The target is a SET domain-containing protein from Bacteroidota, and the sequence shown may be a single domain of it. The binding site spans helices, strands and loops, and includes a helix rich in phenylalanine and a stretch of acidic residues.

Target sequence: MGTLLEIIQSPLHGKGVFATRNITRGEQLVTSHMVLVHVNENLPEVLATLQFPWTEEYDAICISDAGSFFNHSSQPNAKVDERDFENLIQTFVAKTDILKGTEITIYYNDAFEDFVNNF

The binder is a helical minibinder of 90 residues that meets the site mainly through helices 3 and 4.

Starting sequence: MEELKELLERLRDMLDAGEENADIMAVAMEAFKVAKDEVDPEDEEQKQQFKKLIRFFRLQAAYVEDPDDIEERDVRKGIYLTEKFIEALQ

Co-folded model of the target and the binder:
């Protein structure tokens, strides 16, 4: 496969994930291996912002791949495809065709953005 | 705090009664709005618990394109985090 994705500076926010070639709708982008963190853990802020909800008492972080670097868009070209709770895997897929060099984004509820920035 | 505790009990009752996950999550969102008015941003424990509620609701949308996709595990997490925030208020 070579390097399908690259993580570089983004005009949207910090680093972002970018396509290194044209990607077809439905193509798997990355399979992230998740590390569980109990919700009672207080992580340093830089790590706390990378957590995805998992189960009732656990969140999950992707440490070693692009999974934690997807930025938000209200018109995303990617999405979470599936969470595998038994094997601790989360898969992301292309929601649309993505041209080479395009930033790859997912949706999360930006109505809470003001609360995140103010706390 | 009384309104928030009443909402928590309502959430528990709705879950026990087998109400729709989307309806329960909507009440959890109302509890979050009340929690926003209750949080003391200078109290570190309250602040951390409130941030966990913020992150939960923000990222829940990444998995849900339709209210029918809301799962019971998500509702239980919302209830659990609401309970933890109430504990931090005390």
């Amino acid at each position: 496969m070579g390097t399908l994705l690259e993580i570089i500076q983004s005009p949207l926010h910090g680093k972002g994930v970018f396509a290194t070639r044209n990607i077809t709708r439905g193509e798997q982008l990355v399979t992230s291996h998740m590390v569980l963190v109990h919700v009672n853990e207080n992580l340093p802020e830089v790590l706390a912002t990378l957590q995805f909800p998992w189960t009732e008492e656990y969140d999950a972080i992707c440490i070693s791949d692009a999974g934690s670097f997807f930025n938000h868009s209200s018109q995303p070209n990617a999405k979470v495809d599936e969470r595998d709770f038994e094997n601790l895997i989360q898969t992301f897929v292309a929601k649309t065709d993505i041209l080479k060099g395009t930033e790859i984004t997912i949706y999360y509820n930006d109505a809470f953005e003001d609360f995140v920035n103010n706390f | 705090m009384e309104e928030l505790k009443e909402l928590l009990e309502r959430l528990r009752d709705m879950l026990d009664a087998g109400e729709e996950n989307a309806d329960i999550m909507a009440v959890a969102m109302e509890a979050f709005k009340v929690a926003k008015d209750e949080v003391d941003p200078e109290d570190e424990e309250q602040k951390q618990q409130f941030k966990k509620l913020i992150r939960f609701f923000r990222l829940q949308a990444a998995y849900v394109e339709d209210p029918d996709d809301i799962e019971e595990r998500d509702v239980r997490k919302g209830i659990y985090l609401t309970e933890k925030f109430i504990e931090a208020l005390q």

All structures and effects on binding described here are computed, not measured. Each mutant is made from the best design so far, called the parent, and compared with it.

## Mutant 1: K51E+K52E

After K51E+K52E, the modelled interface is plausibly far less stable. In the parent's helix 3, Lys51 forms a salt bridge with target Glu45 and rests against target Phe119, while Lys52 hydrogen-bonds to the target's Asn42 and the backbone of its Val39 and Glu41.

The mutant cannot be placed reliably on the target. Glutamate would probably repel target Glu45 and cannot donate hydrogen bonds to backbone carbonyls, so either change could be responsible. Both lysines stay.

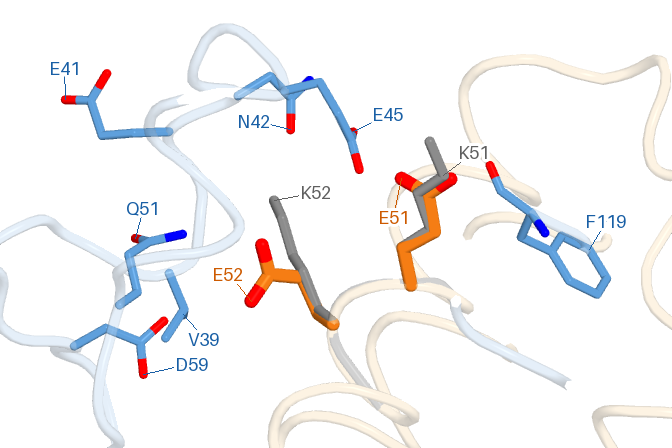
K51E+K52E laid onto the parent's pose, with old side chains in gray, new ones in orange and target residues, including Glu41, Asn42, Glu45 and Phe119, in blue. The close-ups each come from a single predicted structure, whose polar contacts are dashed; the text counts only contacts that most of the models share.

## Mutant 2: Q60M+K77R

The pair Q60M+K77R is predicted to be strongly unfavorable. Binder Gln60, in helix 3, only grazes target Pro53. Lys77, in helix 4, is much more engaged with the target: it lies against Pro53 and Glu56, hydrogen-bonds to the backbone of Thr55 and Tyr58, and pairs with Asp59.

Arginine keeps the charge, but its broad, flat end may not fit where lysine's compact ammonium group does. With paired changes and no dependable pose, this remains an inference. The parent is kept.

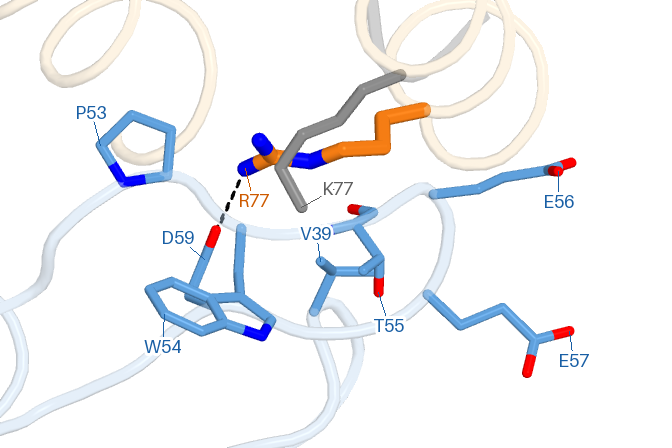
K77R beside target Pro53, Thr55, Glu56 and Asp59.

## Mutant 3: K77E

Swap in K77E and the design ends up a far weaker binder in the prediction, with no well-defined pose. The change puts a carboxylate where the parent offers a positive hydrogen-bond donor to target Asp59 and the nearby backbone. Attraction presumably turns into repulsion, and Lys77 is retained.

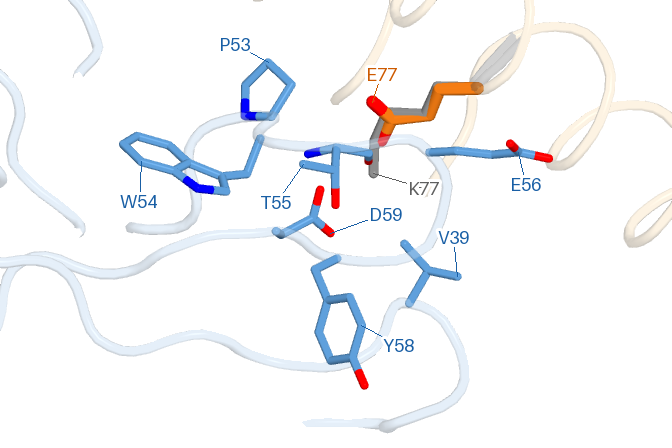
K77E laid onto the parent's pose, near target Thr55, Glu56, Tyr58 and Asp59.

## Mutant 4: F50Q+L81H

For F50Q+L81H, predicted affinity falls relative to the parent. Binder Phe50, in helix 3, sits against target Phe119, and Leu81, in helix 4, against target Val39. Both replacements are more polar and probably cover these nonpolar partners less well. The mutant's placement is uncertain, the two effects cannot be separated, and neither change is kept.

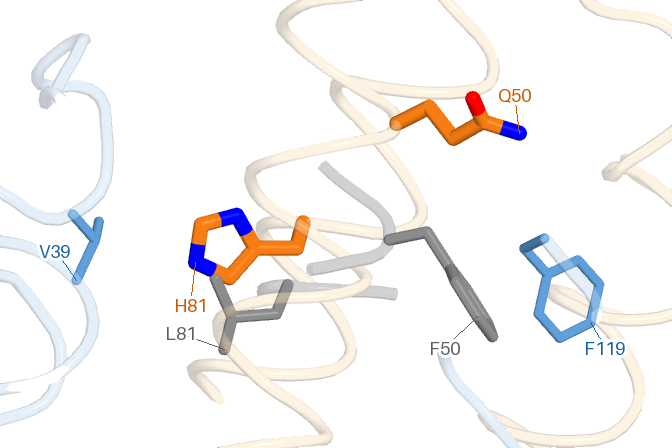
F50Q+L81H with target Phe119 and Val39.

## Mutant 5: K51H+Y63L

The computed interface after K51H+Y63L is plausibly about as stable as before. Binder His51 still touches target Phe119 but lacks the salt bridge to target Glu45. Further along helix 3, Leu63 preserves packing with the target's Pro53, Val80 and Arg83, while giving up contact with its Phe52 and the hydrogen bond to its Gln90. Binder Gln48 gains a hydrogen bond to target Asn42.

The surviving packing may be what matters most at these positions, or the new bond may offset the losses. With no clear gain, the parent stands.

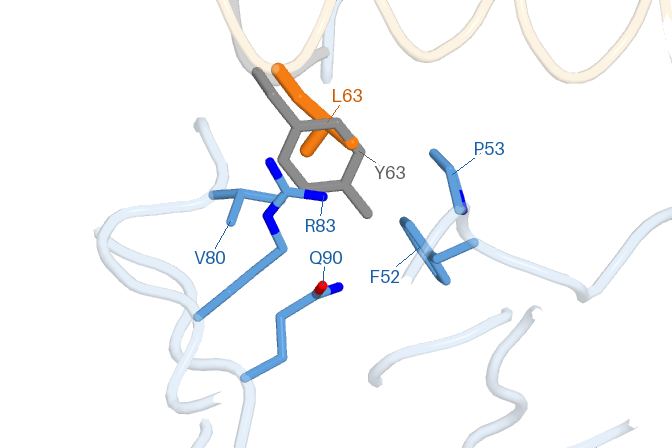
Y63L among target Phe52, Pro53, Val80, Arg83 and Gln90.

## Mutant 6: A62Y+K77E

A62Y+K77E is computed to be highly unfavorable for binding. Binder Ala62, in helix 3, lies at the edge of contact with target Val80 and Tyr107, and no reliable pose shows whether tyrosine fits there. K77E alone already causes a large predicted loss, so the result says only that Tyr62 does not rescue it. Both changes are dropped.

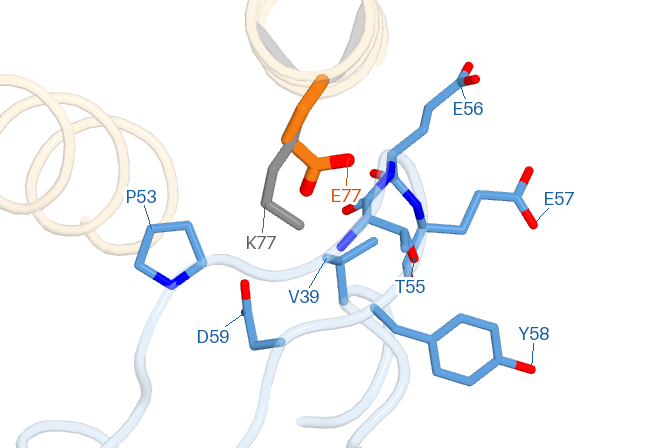
K77E superimposed on the parent's pose, with target Thr55, Glu56, Glu57 and Asp59.

## Mutant 7: V39R+Y63E

With V39R+Y63E swapped in, the design is expected to bind more weakly. The binder's Val39, in a loop, touches target Phe119, and its Tyr63 covers the largely nonpolar patch around target Phe52, Pro53 and Val80. Both changes bring charge to these surfaces, where shedding water is likely to be costly. No trustworthy pose distinguishes their roles, and the parent remains.

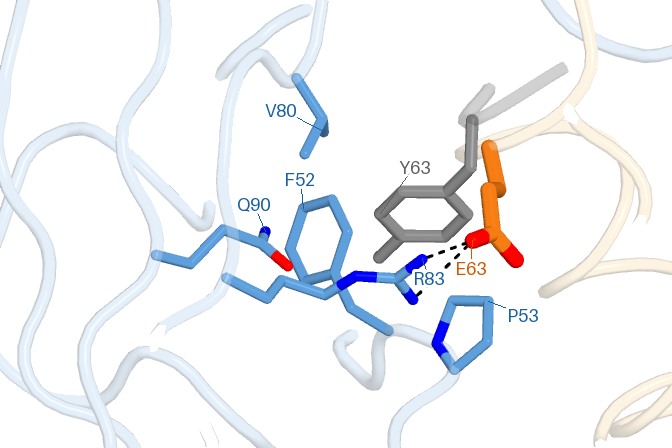
Y63E facing target Phe52, Pro53, Val80 and Arg83.

## Mutant 8: R58P

Computed affinity drops for the R58P mutant. Binder Arg58 lies against target Tyr108 and Phe112 and forms a salt bridge with target Glu113, while its backbone hydrogen-bonds to that of target Asn109. Proline has neither the reach nor the charge, and may also distort helix 3. The bound arrangement is unresolved, and the change is discarded.

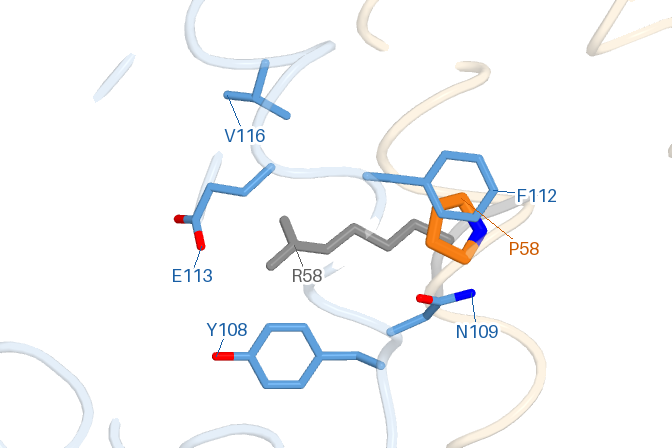
R58P near target Tyr108, Asn109, Phe112 and Glu113.

## Mutant 9: F57Y+K77A

After F57Y+K77A, the predicted interface is plausibly much less stable, and its geometry is uncertain. Binder Phe57, in helix 3, leans on target Phe112, and tyrosine adds a hydroxyl to that ring. Alanine at 77 cannot reach target Asp59 or the neighboring backbone. Earlier mutants make the missing lysine the likelier cause, though this pair cannot establish it. Neither change is kept.

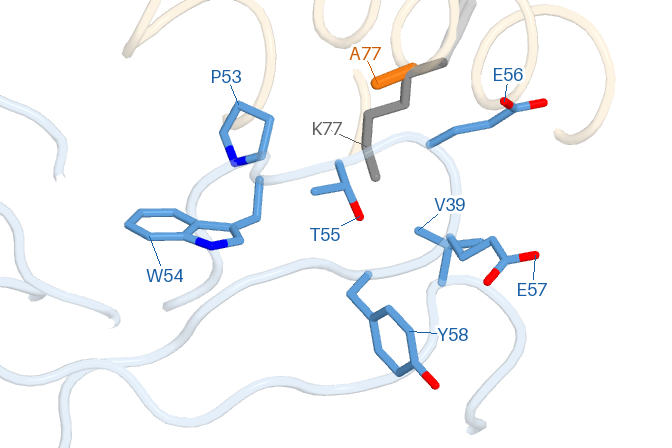
K77A with target Pro53, Thr55, Glu56 and Tyr58.

## Mutant 10: R58Y+Y80R

R58Y+Y80R is predicted to be favorable. Binder Tyr58 keeps arginine's packing with target Tyr108 and Phe112 and the backbone bond to target Asn109. It replaces the salt bridge to target Glu113 with a hydrogen bond, and its packing extends to the target's Asn109, Glu113 and Val116. In helix 4, Arg80 leaves target Val39, stays against target Glu56 and Glu57, and adds a salt bridge to the latter.

Elsewhere, binder Glu45 gains a hydrogen bond to target Asn42, binder Arg55 shifts from target Ala48 to Thr49, and binder Lys52 loses its packing with target Val39. A ring in aromatic surroundings and a cation beside acidic residues both make chemical sense, but neither is tested alone. This mutant becomes the parent.

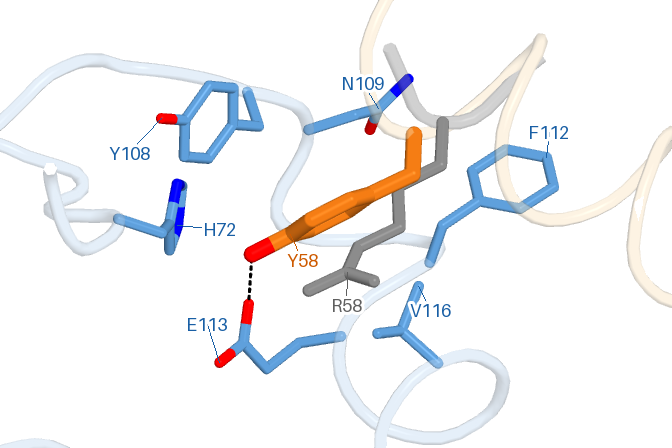
R58Y among target Tyr108, Asn109, Phe112, Glu113 and Val116.

## Mutant 11: K52F+R73L

Introduce K52F+R73L and predicted binding ends up far weaker, with no settled pose. In the parent, Lys52 hydrogen-bonds to the backbone of target Val39 and Glu41, which a phenyl ring cannot do. Arg73, in helix 4, reaches target Thr55 and Phe85, where leucine may fall short. Both mutants that replace Lys52 fare badly, suggesting that it matters, but each carries a second change. The parent is unchanged.

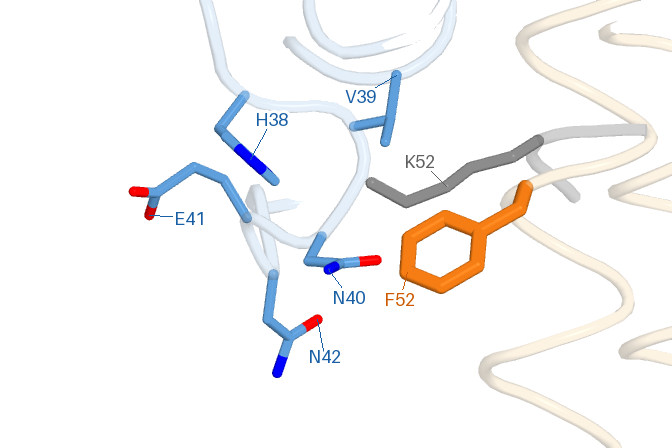
K52F beside target Val39, Asn40, Glu41 and Asn42.

## Mutant 12: K77A

For K77A alone, modelled affinity falls steeply, and the binder cannot be positioned with confidence. Alanine introduces neither bulk nor opposing charge, so the loss most likely reflects what lysine supplies: the salt bridge to target Asp59 and hydrogen bonds to the backbone of target Thr55 and Tyr58. A site fitted to lysine would also explain the glutamate and arginine mutants. Lys77 stays.

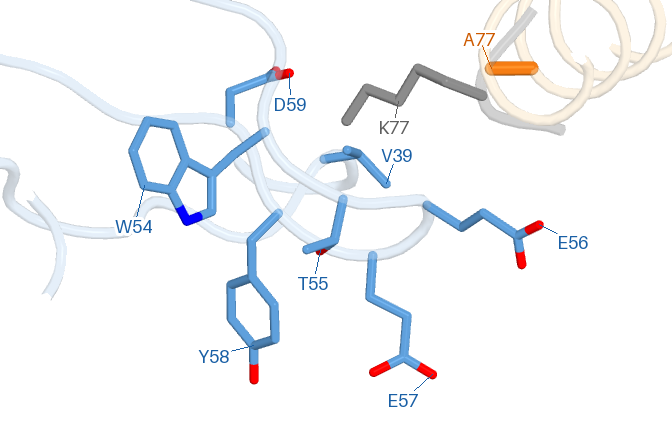
K77A near target Thr55, Glu56, Tyr58 and Asp59.

## Mutant 13: I54F

The modelled interface after I54F is plausibly less stable. Binder Ile54, in helix 3, nestles against target Phe115, Val116 and Phe119. Phenylalanine exchanges the Phe119 contact for one with target Phe112. Nearby, binder Tyr58 loses its hold on target Glu113, and binder Ala62 parts from target Tyr108.

New hydrogen bonds, from binder Gln48 to the backbone of target Leu43 and from binder Lys52 to target Gln51, apparently do not compensate. The larger ring may displace the helix from a close fit, and isoleucine is retained.

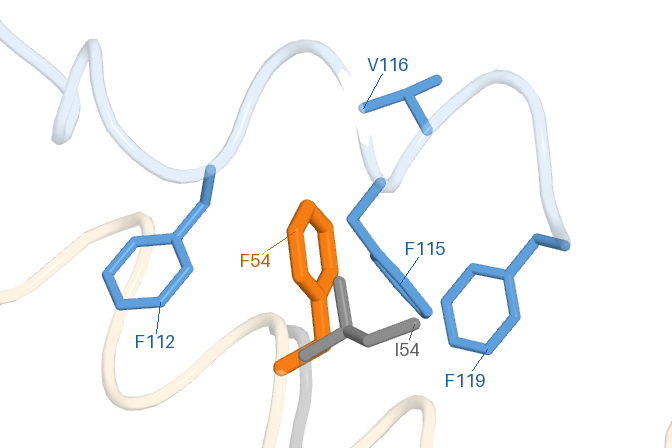
I54F against target Phe112, Phe115, Val116 and Phe119.

## Mutant 14: A61G

The computed effect of A61G on binding is favorable. In helix 3, Ala61 touches target Tyr107 and Asn109, whereas Gly61 forms a backbone-to-backbone hydrogen bond with target Tyr108. Binder Lys52 regains its bond to target Asn42, and binder Arg55 trades bonds to the backbone of target Thr49 and Gln51 for a salt bridge with target Glu45 and contact with Ala48. Binder Phe56 leaves target Pro53.

Glycine usually costs helix stability, but here removing the methyl group may let the main chains approach more closely. The change is carried forward.

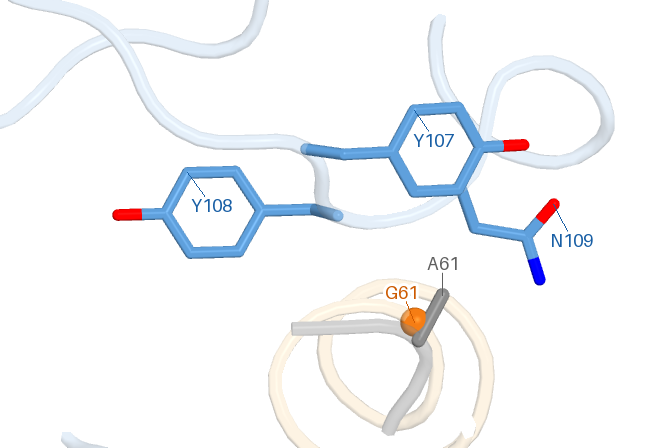
A61G alongside target Tyr107, Tyr108 and Asn109.

## Mutant 15: L59K+Q60L

Swap in L59K+Q60L and the design is predicted to be a far stronger binder. In helix 3, Lys59 keeps leucine's packing with target Phe52, Pro53 and Tyr108 and adds hydrogen bonds to the backbone of target Thr49 and Gln51. Leu60 only brushes target Pro53. Binder Phe56 returns to that proline, while hydrogen bonds disappear between binder Gly61 and target Tyr108, and from binder Glu45 and Gln49 to target Asn42.

Lysine's hydrocarbon stem seems to stand in for leucine while its tip reaches carbonyl oxygens. That is a reasonable explanation, although Leu60 may also contribute, perhaps by supporting the helix. Both changes enter the parent.

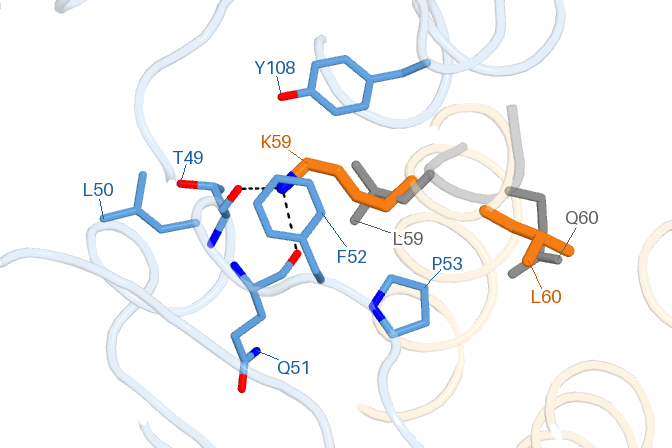
L59K+Q60L with target Thr49, Gln51, Phe52, Pro53 and Tyr108.

## Mutant 16: Y63D

For Y63D, expected affinity falls far below the parent's. Binder Asp63 makes a salt bridge with target Arg83, but loses tyrosine's contacts with the target's Phe52, Pro53, Val80 and Gln90. Together with the tolerated leucine and the unfavorable glutamate, each seen in a paired mutant, this suggests that nonpolar coverage is worth more here than an ion pair. Tyr63 is kept.

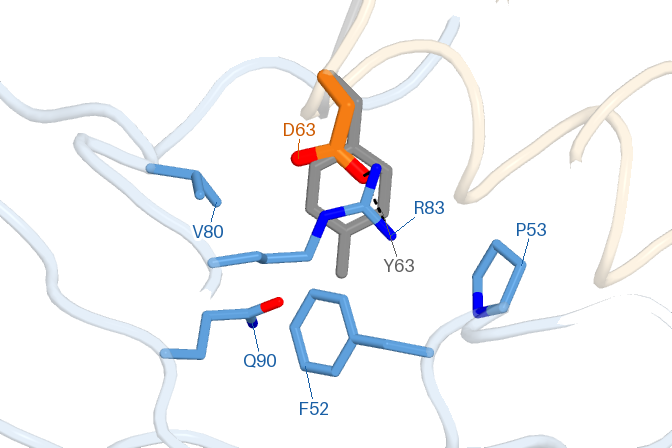
Y63D among target Phe52, Pro53, Val80, Arg83 and Gln90.

## The resulting design

The best design overall is mutant 15, which carries R58Y+L59K+Q60L+A61G+Y80R. Its interface is modelled with confidence, and it is predicted to bind far better than the starting design.

Final sequence: MEELKELLERLRDMLDAGEENADIMAVAMEAFKVAKDEVDPEDEEQKQQFKKLIRFFYKLGAYVEDPDDIEERDVRKGIRLTEKFIEALQ

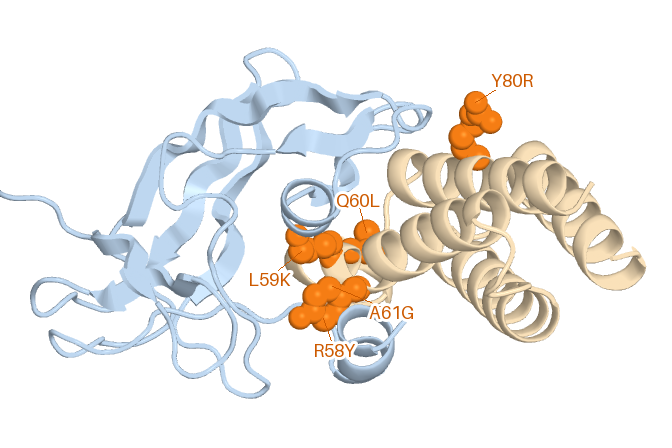
The whole final complex, with the target in pale blue, the binder in pale orange and side chains that differ from the start as orange spheres.

## What the target asks of a binder

The predictions favor lysine where the target exposes backbone carbonyls. The evidence is firmest at binder position 77, beside target Asp59, and comes from paired changes at 52 and 59. They also favor Tyr58 against target Tyr108 and Phe112 together with Arg80 beside target Glu57, and glycine at binder position 61, where the chains meet closely.

On the nonpolar patches, they favor isoleucine over phenylalanine at binder position 54 and a sizeable uncharged side chain, tyrosine or perhaps leucine, at 63. Less directly, they support keeping positions 39, 50 and 81 hydrophobic. They argue against replacing Lys77, putting proline at 58, making 51 and 52 acidic together, or giving up the packing at 63 for a salt bridge.